# Editing an antibody against Drosophila Gyc89Da

The target was soluble guanylate cyclase 89Da (Gyc89Da) from Drosophila melanogaster, and the sequence used may represent one domain of it. The site considered here was mostly helical, with a few loop residues and a mix of charged and nonpolar side chains.

Target sequence: MYGMLYESVQHYVQEEYGVDIWRKVCHIIDCKHNSFKTHQIYPDKLMPDIAEALSACTGESFDFCMNFFGRCFVRFFSNFGYDKMIRSTGRYFCDFLQSIDNIHLIMRFTYPKMKSPSMQLTNMDDNGAVILYRSSRTGMSKYLIGQMTEVAREFYGLEIKAYVIESQNDISGGTAGPIKLTDGPLTVIVKYRLDFD

The binder was an antibody Fv, made of heavy chain (HC) and light chain (LC) variable domains. Numbering runs sequentially along each chain shown, without an antibody numbering scheme.

Starting design: VH: EVQLVESGGGLVQPGGSLRLSCAASGFTFSKYWMHWLRQVPGKGPVWVSRIYSEGTSKTYADSVRGRFTISRDNANNTLFLQMNSLRADDTALYFCARVYKGSWYFDYWGQGTPVTVSS VL: EIVLTQSPVTLSVSPGERVTLSCRASQSVSSYLAWYQQKLGQGPRLLIYGASTRATDIPARFSGSGSETEFTLTISSLQSEDFAVYYCQQYDYWPYTFGQGTKLEIK

Structure prediction before any mutation:
């Protein structure tokens, strides 16, 4: 993952829980970084490792911490001008949902090594939507729910309830159980239901 | 001057309910995380529950999860603890306490309100 | 969870004496330890945090020291208002826990 994601986590963990909590987290995970470089690639495992350590220090669940980190990212890029890109998708939250894959393509001009998920709006009605998510990354469902919930609230004034309705090849709640090897790359497929309030 | 004043304690039968209140003054209540703790005479305090400054995130000790509900009214500077399905081992002096974000020790406490659960 | 054991349980002393109270943690808590004073009919009062830093308006006669698993609270010259129960609290790892207390009573 790009350092910008970890910068957002560091910034908002320090703001919400304080610098001493962030130092404890770094000590637990043996993190040597004093700061993250926005355009540098860091290991994907660092995100759940930070969430697990924060959970140990604060008593928040792992899932809460991952959701919080998703919200941190949205808050972070809205402060640095990416909010204009989101608002340009249209007036309604479903316009944003239809444009997510295009947003990821635009972001690759700045982050050329970004491994973005495929996010397809498959169903829409007056009460909500269904998103089909495809990625090479496991364990990101609560992070994504945090992102979508925060976008809806901050940019559209909309409270949503987002939850997984179906998943394949994903890992929830941290470390996976026994892993079966397959002949090809393992693709994570998740369907999210978004209930509009 | 920072003040925290608990109320709503009393004598109640097992399985009964009580609602505790904590009135806060002398600080910007909405900026602070608030906690409930309880203390059996002759023992140290034991943490019960916390609520974040925005009121949306709540955490409970395992011994009270599902029975107690913490809430806050930031407009009226008041913290609440709804206690249901009370047991004899919930008998204690109940305190509200303040924690500023970035700190994990309790810098101000109330005087406490006694709760007695007995038949 | 981390257990804090305070000693002695009760200490009988006279005003003017130097008093040392101990707190032992079941595992390292670094310097994330606080001390509280509680008088009868009152809520606890924060004395020390970070093992050795006095809280606001706490008299200089109160001092804390220690790290990891062994901590002390010292009162250099005991005043009549200092007779109370004293608690240590760790805030290194969740859940944050308190010791059982040391009662300081007049001899």
């Amino acid at each position: 993952m790009y350092g910008m994601l970890y910068e957002s986590v560091q910034h908002y963990v320090q703001e919400e829980y304080g610098v001493d909590i962030w130092r404890k987290v770094c000590h637990i995970i043996d993190c040597k970084h004093n700061s993250f470089k926005t355009h540098q690639i860091y290991p994907d495992k660092l995100m759940p490792d930070i969430a697990e350590a924060l959970s140990a220090c604060t008593g928040e669940s792992f899932d809460f911490c991952m959701n919080f980190f998703g919200r941190c990212f949205v808050r972070f890029f809205s402060n640095f001008g990416y909010d204009k890109m989101i608002r340009s998708t249209g007036r309604y939250f479903c316009d944003f949902l239809q444009s997510i894959d295009n947003i990821h393509l635009i972001m690759r001009f700045t982050y050329p090594k970004m491994k973005s998920p495929s996010m397809q709006l498959t169903n829409m009605d007056d009460n909500g939507a269904v998103i089909l998510y495809r990625s090479s990354r496991t364990g990101m469902s609560k992070y994504l729910i945090g992102q979508m919930t925060e976008v809806a609230r901050e940019f559209y004034g909309l409270e949503i309830k987002a939850y997984v309705i179906e998943s394949q090849n994903d890992i929830s709640g941290g470390t996976a159980g026994p892993i079966k090897l397959t002949d090809g790359p393992l693709t994570v497929i998740v369907k999210y239901r978004l209930d509009f309030d | 001057e920072v003040q925290l004043v608990e109320s709503g304690g009393g004598l109640v039968q097992p399985g009964g309910s009580l609602r505790l209140s904590c009135a806060a003054s002398g600080f910007t209540f909405s900026k602070y995380w608030m906690h409930w703790l309880r203390q059996v005479p002759g023992k140290g305090p034991v943490w019960v529950s916390r609520i974040y400054s925005e009121g949306t995130s709540k955490t409970y000790a395992d011994s009270v999860r599902g029975r107690f509900t913490i809430s806050r009214d930031n407009a009226n500077n008041t913290l609440f603890l709804q206690m249901n399905s009370l047991r004899a081992d919930d008998t204690a002096l109940y305190f509200c306490a303040r924690v500023y974000k970035g700190s994990w020790y309790f810098d101000y406490w109330g005087q406490g309100t006694p709760v007695t659960v007995s038949s | 969870e981390i257990v804090l054991t305070q000693s002695p349980v009760t200490l009988s002393v006279s005003p003017g004496e130097r008093v040392t109270l101990s707190c032992r943690a079941s595992q390292s808590v670094s310097s994330y330890l606080a001390w509280y004073q509680q008088k009868l009919g009152q809520g606890p009062r924060l004395l020390i945090y970070g093992a050795s830093t006095r809280a606001t308006d706490i008299p200089a006669r109160f001092s804390g020291s220690g790290s990891e698993t062994e901590f002390t609270l010292t009162i250099s010259s005991l005043q009549s208002e200092d007779f109370a129960v004293y608690y240590c609290q760790q805030y290194d790892y969740w859940p944050y826990t308190f010791g059982q207390g040391t009662k300081l009573e007049i001899k």

All structures and binding effects described here were computed, and none was measured in an experiment.

## Mutant 1: HC Asp54, LC Asp30 and LC Lys50

Aspartate in place of both HC Glu54 and LC Ser30, with lysine in place of LC Gly50, was predicted to make no difference. Neither this mutant nor the starting design could be placed reliably on the target, leaving no contacts to compare. The start remained the current lead.

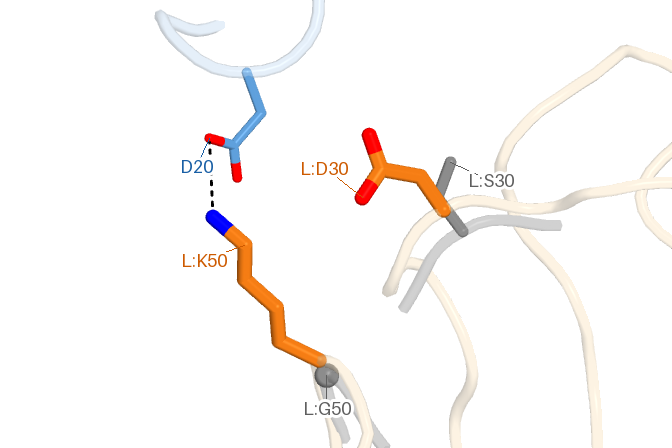
LC Gly50 to lysine and LC Ser30 to aspartate are shown with target Asp20, with old side chains gray, new ones orange and target residues blue. Throughout, dashed lines are the polar contacts of just the one model drawn; the text goes by what most predictions agree on, which may be fewer bonds.

## Mutant 2: HC Phe33 and LC Glu91

Phenylalanine in place of HC Trp33 and glutamate in place of LC Tyr91 were expected neither to help nor to hurt. The antibody's position stayed uncertain, and both edits were dropped.

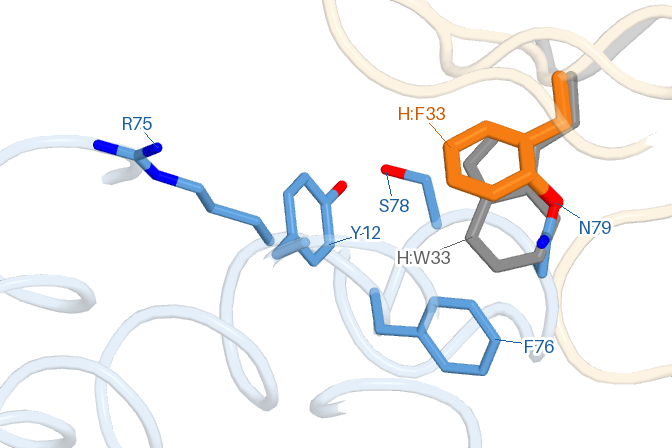
HC Trp33 to phenylalanine is shown with target Tyr12, Arg75, Phe76, Ser78 and Asn79, with the old binder overlaid on the new pose.

## Mutant 3: HC Arg57, Asn59 and Ala99

Arginine in place of HC Ser57, asparagine in place of HC Thr59 and alanine in place of HC Val99 left the prediction as poor as before. No dependable interface emerged, and the current lead stood.

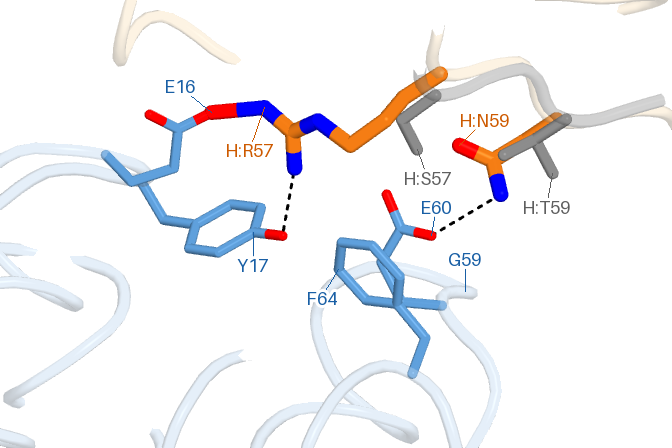
HC Ser57 to arginine and HC Thr59 to asparagine are shown with target Glu16, Tyr17, Gly59, Glu60 and Phe64.

## Mutant 4: LC Asp30 and Phe89

Aspartate in place of LC Ser30 and phenylalanine in place of LC Gln89 were predicted to stabilize the complex greatly. This mutant became the current lead.

The antibody now had a defined placement, yet neither new residue touched the target consistently, so contacts did not explain the gain. Position 89, at the base of CDR-L3, typically lies where the two variable domains meet, and an aromatic ring there may have steadied the binding loops. Neither edit was tested alone.

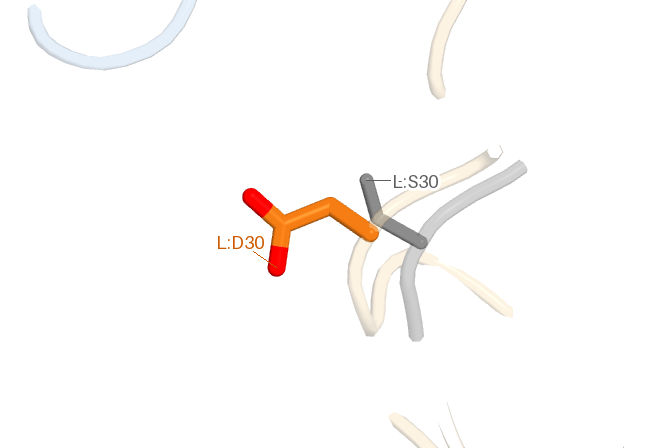
LC Ser30 to aspartate is shown, with no target residue close enough to draw.

## Mutant 5: HC Ile99, HC Thr103 and LC Gln89

Isoleucine in place of HC Val99, threonine in place of HC Ser103 and glutamine in place of LC Phe89 were expected to hurt badly. None of the replaced residues had made a lasting target contact, but the defined placement vanished. This suggested an indirect effect on CDR-H3 or CDR-L3, and the edits were discarded.

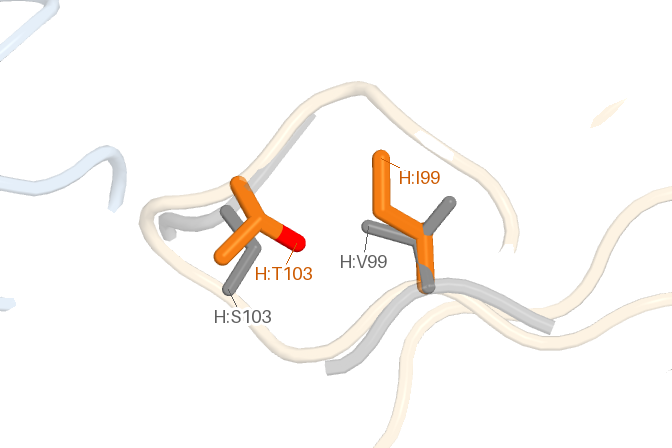
HC Val99 to isoleucine and HC Ser103 to threonine are shown, with no target residue nearby.

## Mutant 6: HC Ser31, HC Gly99 and LC Gln89

A large destabilization was predicted for serine in place of HC Lys31, glycine in place of HC Val99 and glutamine in place of LC Phe89. Again, editing residues without steady target contacts left the placement uncertain. Glycine may have loosened CDR-H3, but its effect could not be separated from the others. The current lead was retained.

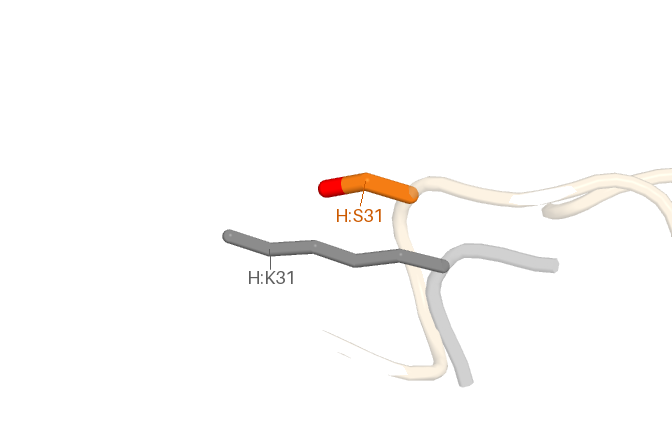
HC Lys31 to serine is shown, with no target residue nearby.

## Mutant 7: HC Thr58 and LC Gln89

Threonine in place of HC Lys58 and glutamine in place of LC Phe89 were predicted to destabilize the complex severely and were dropped. Neither old residue had engaged the target consistently, yet the interface was lost. Mutants 5 to 7 all kept LC Asp30 and restored LC Gln89, which pointed to Phe89 as the likely support, although other edits always accompanied the reversal.

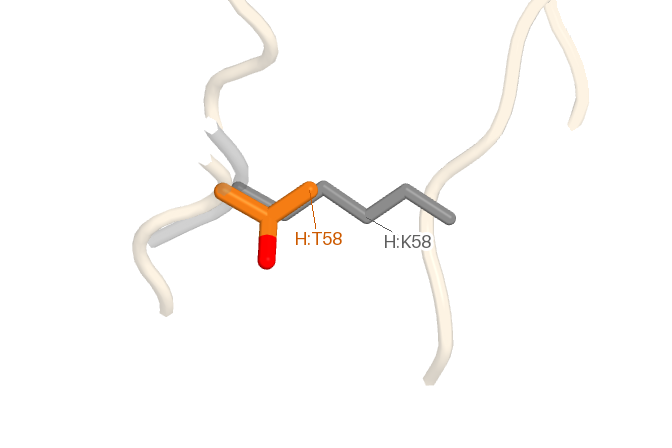
HC Lys58 to threonine is shown, with no target residue nearby.

## Mutant 8: HC Arg57 and Asn59

Arginine in place of HC Ser57 and asparagine in place of HC Thr59, both in CDR-H2, were expected to help greatly. Both joined the current lead.

Serine had hydrogen-bonded to target Glu60 and rested against target Phe64. Arginine kept the Phe64 contact and formed a salt bridge with Glu60, as suits a long, positive side chain between a ring and an acid. Threonine had only grazed target Gly59 and Glu60, whereas asparagine hydrogen-bonded to Glu60. Together these gains apparently outweighed a lost salt bridge between HC Lys101 and target Glu16.

The same pair had achieved nothing in mutant 3, perhaps because it needed the LC edits or because HC Ala99 cancelled its benefit.

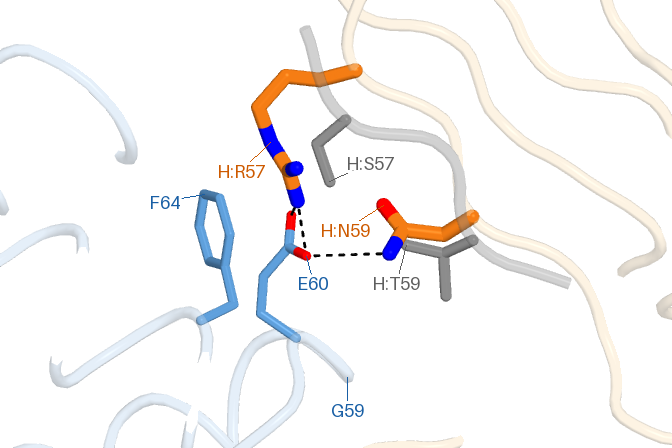
HC Ser57 to arginine and HC Thr59 to asparagine are shown with target Gly59, Glu60 and Phe64.

## Mutant 9: LC Phe93

Phenylalanine in place of LC Tyr93, in CDR-L3, left predicted stability about the same. Tyrosine had lain against target Ala56, while the ring without its hydroxyl met target Ile28, trading one nonpolar partner for another. Elsewhere, HC Tyr52 gained packing with target Glu60, HC Arg57 a hydrogen bond to target Tyr17, and LC Asp30 a salt bridge with target Arg23. These brought no net benefit, and the edit was set aside.

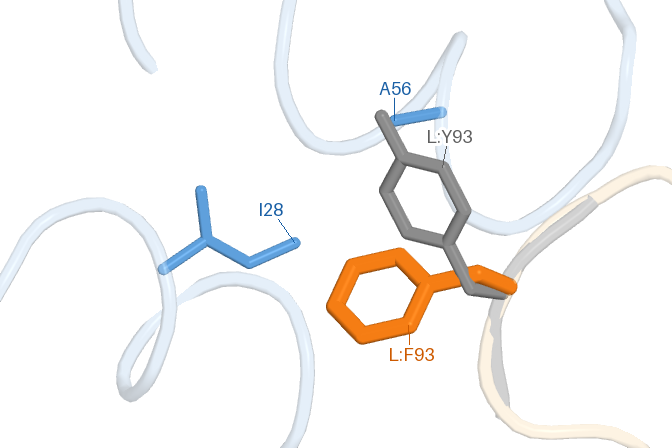
LC Tyr93 to phenylalanine is shown with target Ile28 and Ala56.

## Mutant 10: LC Lys50

Lysine in place of LC Gly50, in CDR-L2, was predicted to be roughly neutral. Glycine had made no regular contact. Lysine formed a salt bridge with target Asp20 but also approached the positive target Arg23, so attraction and repulsion may have cancelled. HC Tyr52 again settled against target Glu60. The current lead did not change.

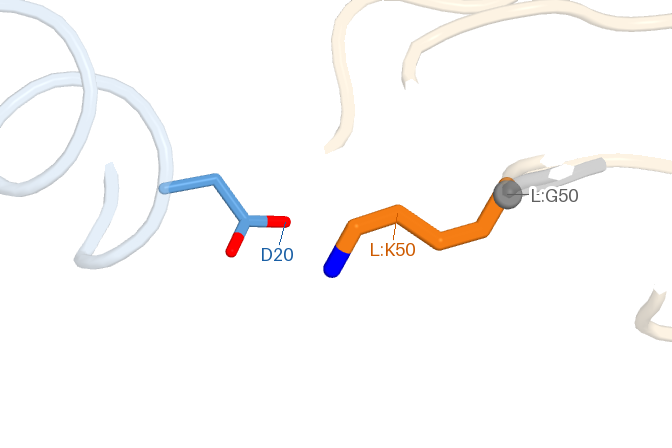
LC Gly50 to lysine is shown with target Asp20.

## Mutant 11: HC Ser101 and Ala104

With serine in place of HC Lys101 and alanine in place of HC Trp104, the complex was predicted to be far less stable, and the mutant was rejected.

In CDR-H3, lysine had leaned on target Glu16. Tryptophan had nestled against target Tyr17, Ile21 and Thr58 while hydrogen-bonding to the Tyr17 backbone. With both shortened, no reliable placement remained. Losing the broad indole ring was a plausible cause, though the lysine edit may also have contributed.

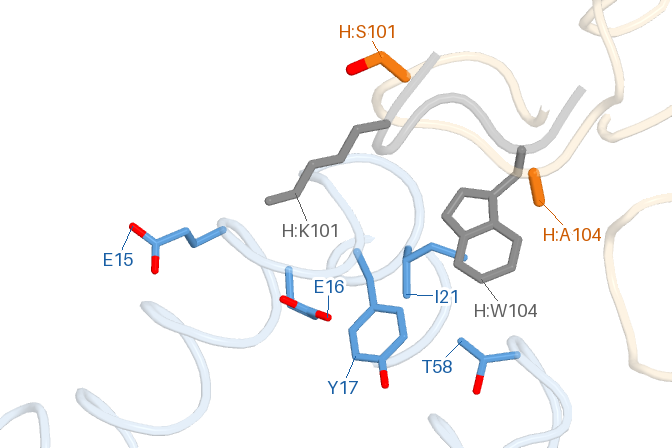
HC Trp104 to alanine and HC Lys101 to serine are shown with target Glu15, Glu16, Tyr17, Ile21 and Thr58.

## Mutant 12: HC Ser31 and LC Lys50

Little change was expected from serine in place of HC Lys31 and lysine in place of LC Gly50, and neither was adopted. HC position 31, in CDR-H1, lacked a steady contact with either side chain. LC Lys50 again paired with target Asp20 while sitting near target Arg23.

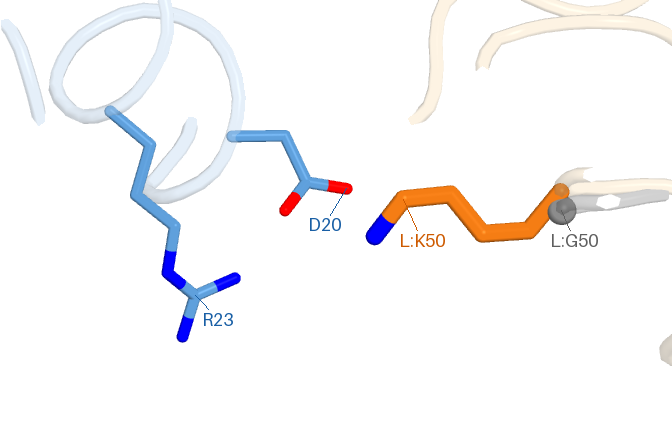
LC Gly50 to lysine is shown with target Asp20 and Arg23.

## Mutant 13: LC Lys50 and Phe93

Lysine in place of LC Gly50 and phenylalanine in place of LC Tyr93 were predicted to stabilize the complex slightly. Both entered the current lead.

Phenylalanine now touched target Ile28 as well as Ala56, the tyrosine's old partner. Lysine remained near target Arg23 without its bridge to target Asp20. Fuller nonpolar packing might explain the small gain, but each edit had been neutral alone, so the credit belonged to the pair.

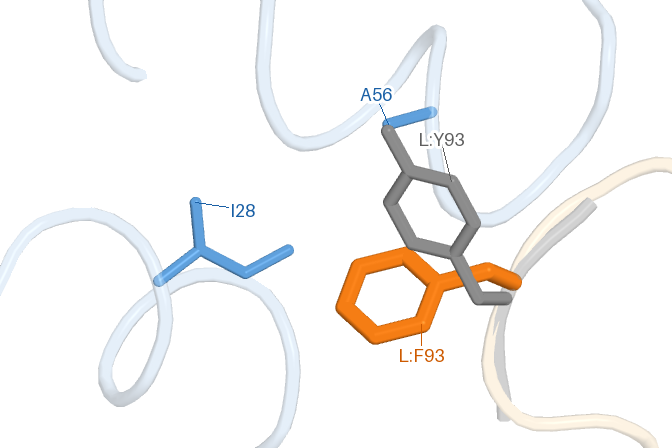
LC Tyr93 to phenylalanine is shown with target Ile28 and Ala56.

## Mutant 14: HC Ala57 and His101

Alanine in place of HC Arg57 and histidine in place of HC Lys101 were expected to hurt and were not kept.

Alanine lost the salt bridge with target Glu60 and scarcely reached target Phe64. Histidine exchanged packing against target Glu16 for hydrogen bonds to the backbone of target Glu15 and Glu16. HC Trp33 and Tyr52 gained packing with target Glu16 and Glu60 respectively, and the LC Asp92 backbone hydrogen-bonded to target Lys24. Losing arginine probably outweighed these additions, although that edit was not isolated.

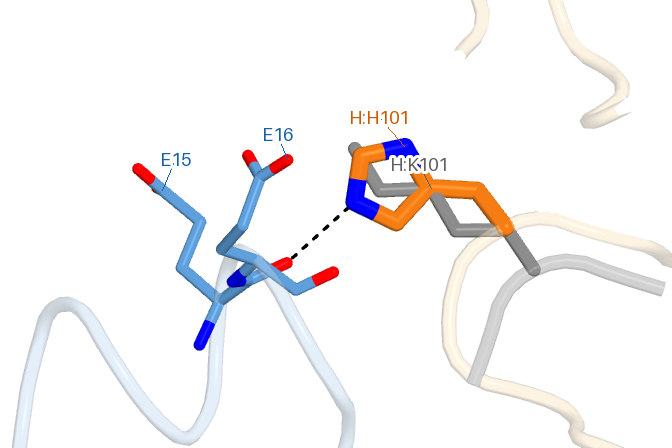
HC Lys101 to histidine is shown with target Glu15 and Glu16.

## The final design

Mutant 13 was the best overall, with a confidently modelled interface and a far better prediction than the start. It carried HC Arg57 and Asn59, plus LC Asp30, Lys50, Phe89 and Phe93.

Final design: VH: EVQLVESGGGLVQPGGSLRLSCAASGFTFSKYWMHWLRQVPGKGPVWVSRIYSEGTRKNYADSVRGRFTISRDNANNTLFLQMNSLRADDTALYFCARVYKGSWYFDYWGQGTPVTVSS VL: EIVLTQSPVTLSVSPGERVTLSCRASQSVDSYLAWYQQKLGQGPRLLIYKASTRATDIPARFSGSGSETEFTLTISSLQSEDFAVYYCFQYDFWPYTFGQGTKLEIK

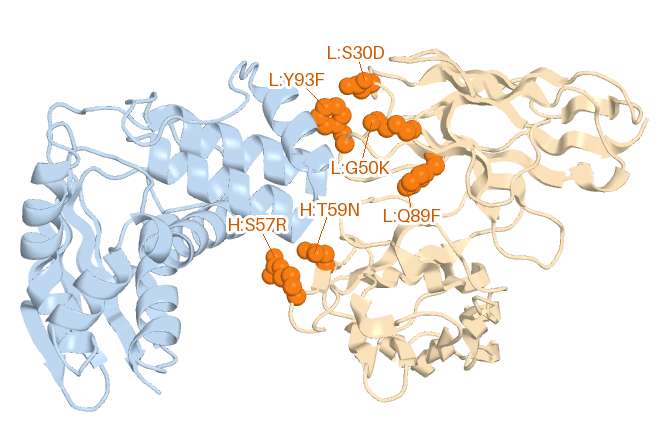
The final complex is shown with the target pale blue, the binder pale orange and side chains that differ from the start as orange spheres.

## What this target wants

The predictions favored positive charges and hydrogen-bond donors around target Glu60, supplied by HC Arg50, Tyr52, Arg57 and Asn59. They also favored large aromatics at target Tyr17, where HC Trp33 and Trp104 packed, with HC Lys101 lying against neighboring Glu16.

In the favored LC arrangement, Phe93 offered a nonpolar ring to target Ile28 and Ala56, while LC Trp94 and Tyr96 hydrogen-bonded to the target backbone at Ala56 and Cys57. LC Tyr32 met target Asp20, Arg23 and Lys24, and the LC Tyr91 backbone also engaged Lys24. Phenylalanine at LC position 89 appeared to provide indirect support.

The predictions argued against restoring LC Gln89, shortening HC Lys101 and Trp104 together, or replacing HC Arg57 and Lys101 with alanine and histidine. They offered little reward for adding a lone positive charge where target Asp20 and Arg23 sat side by side.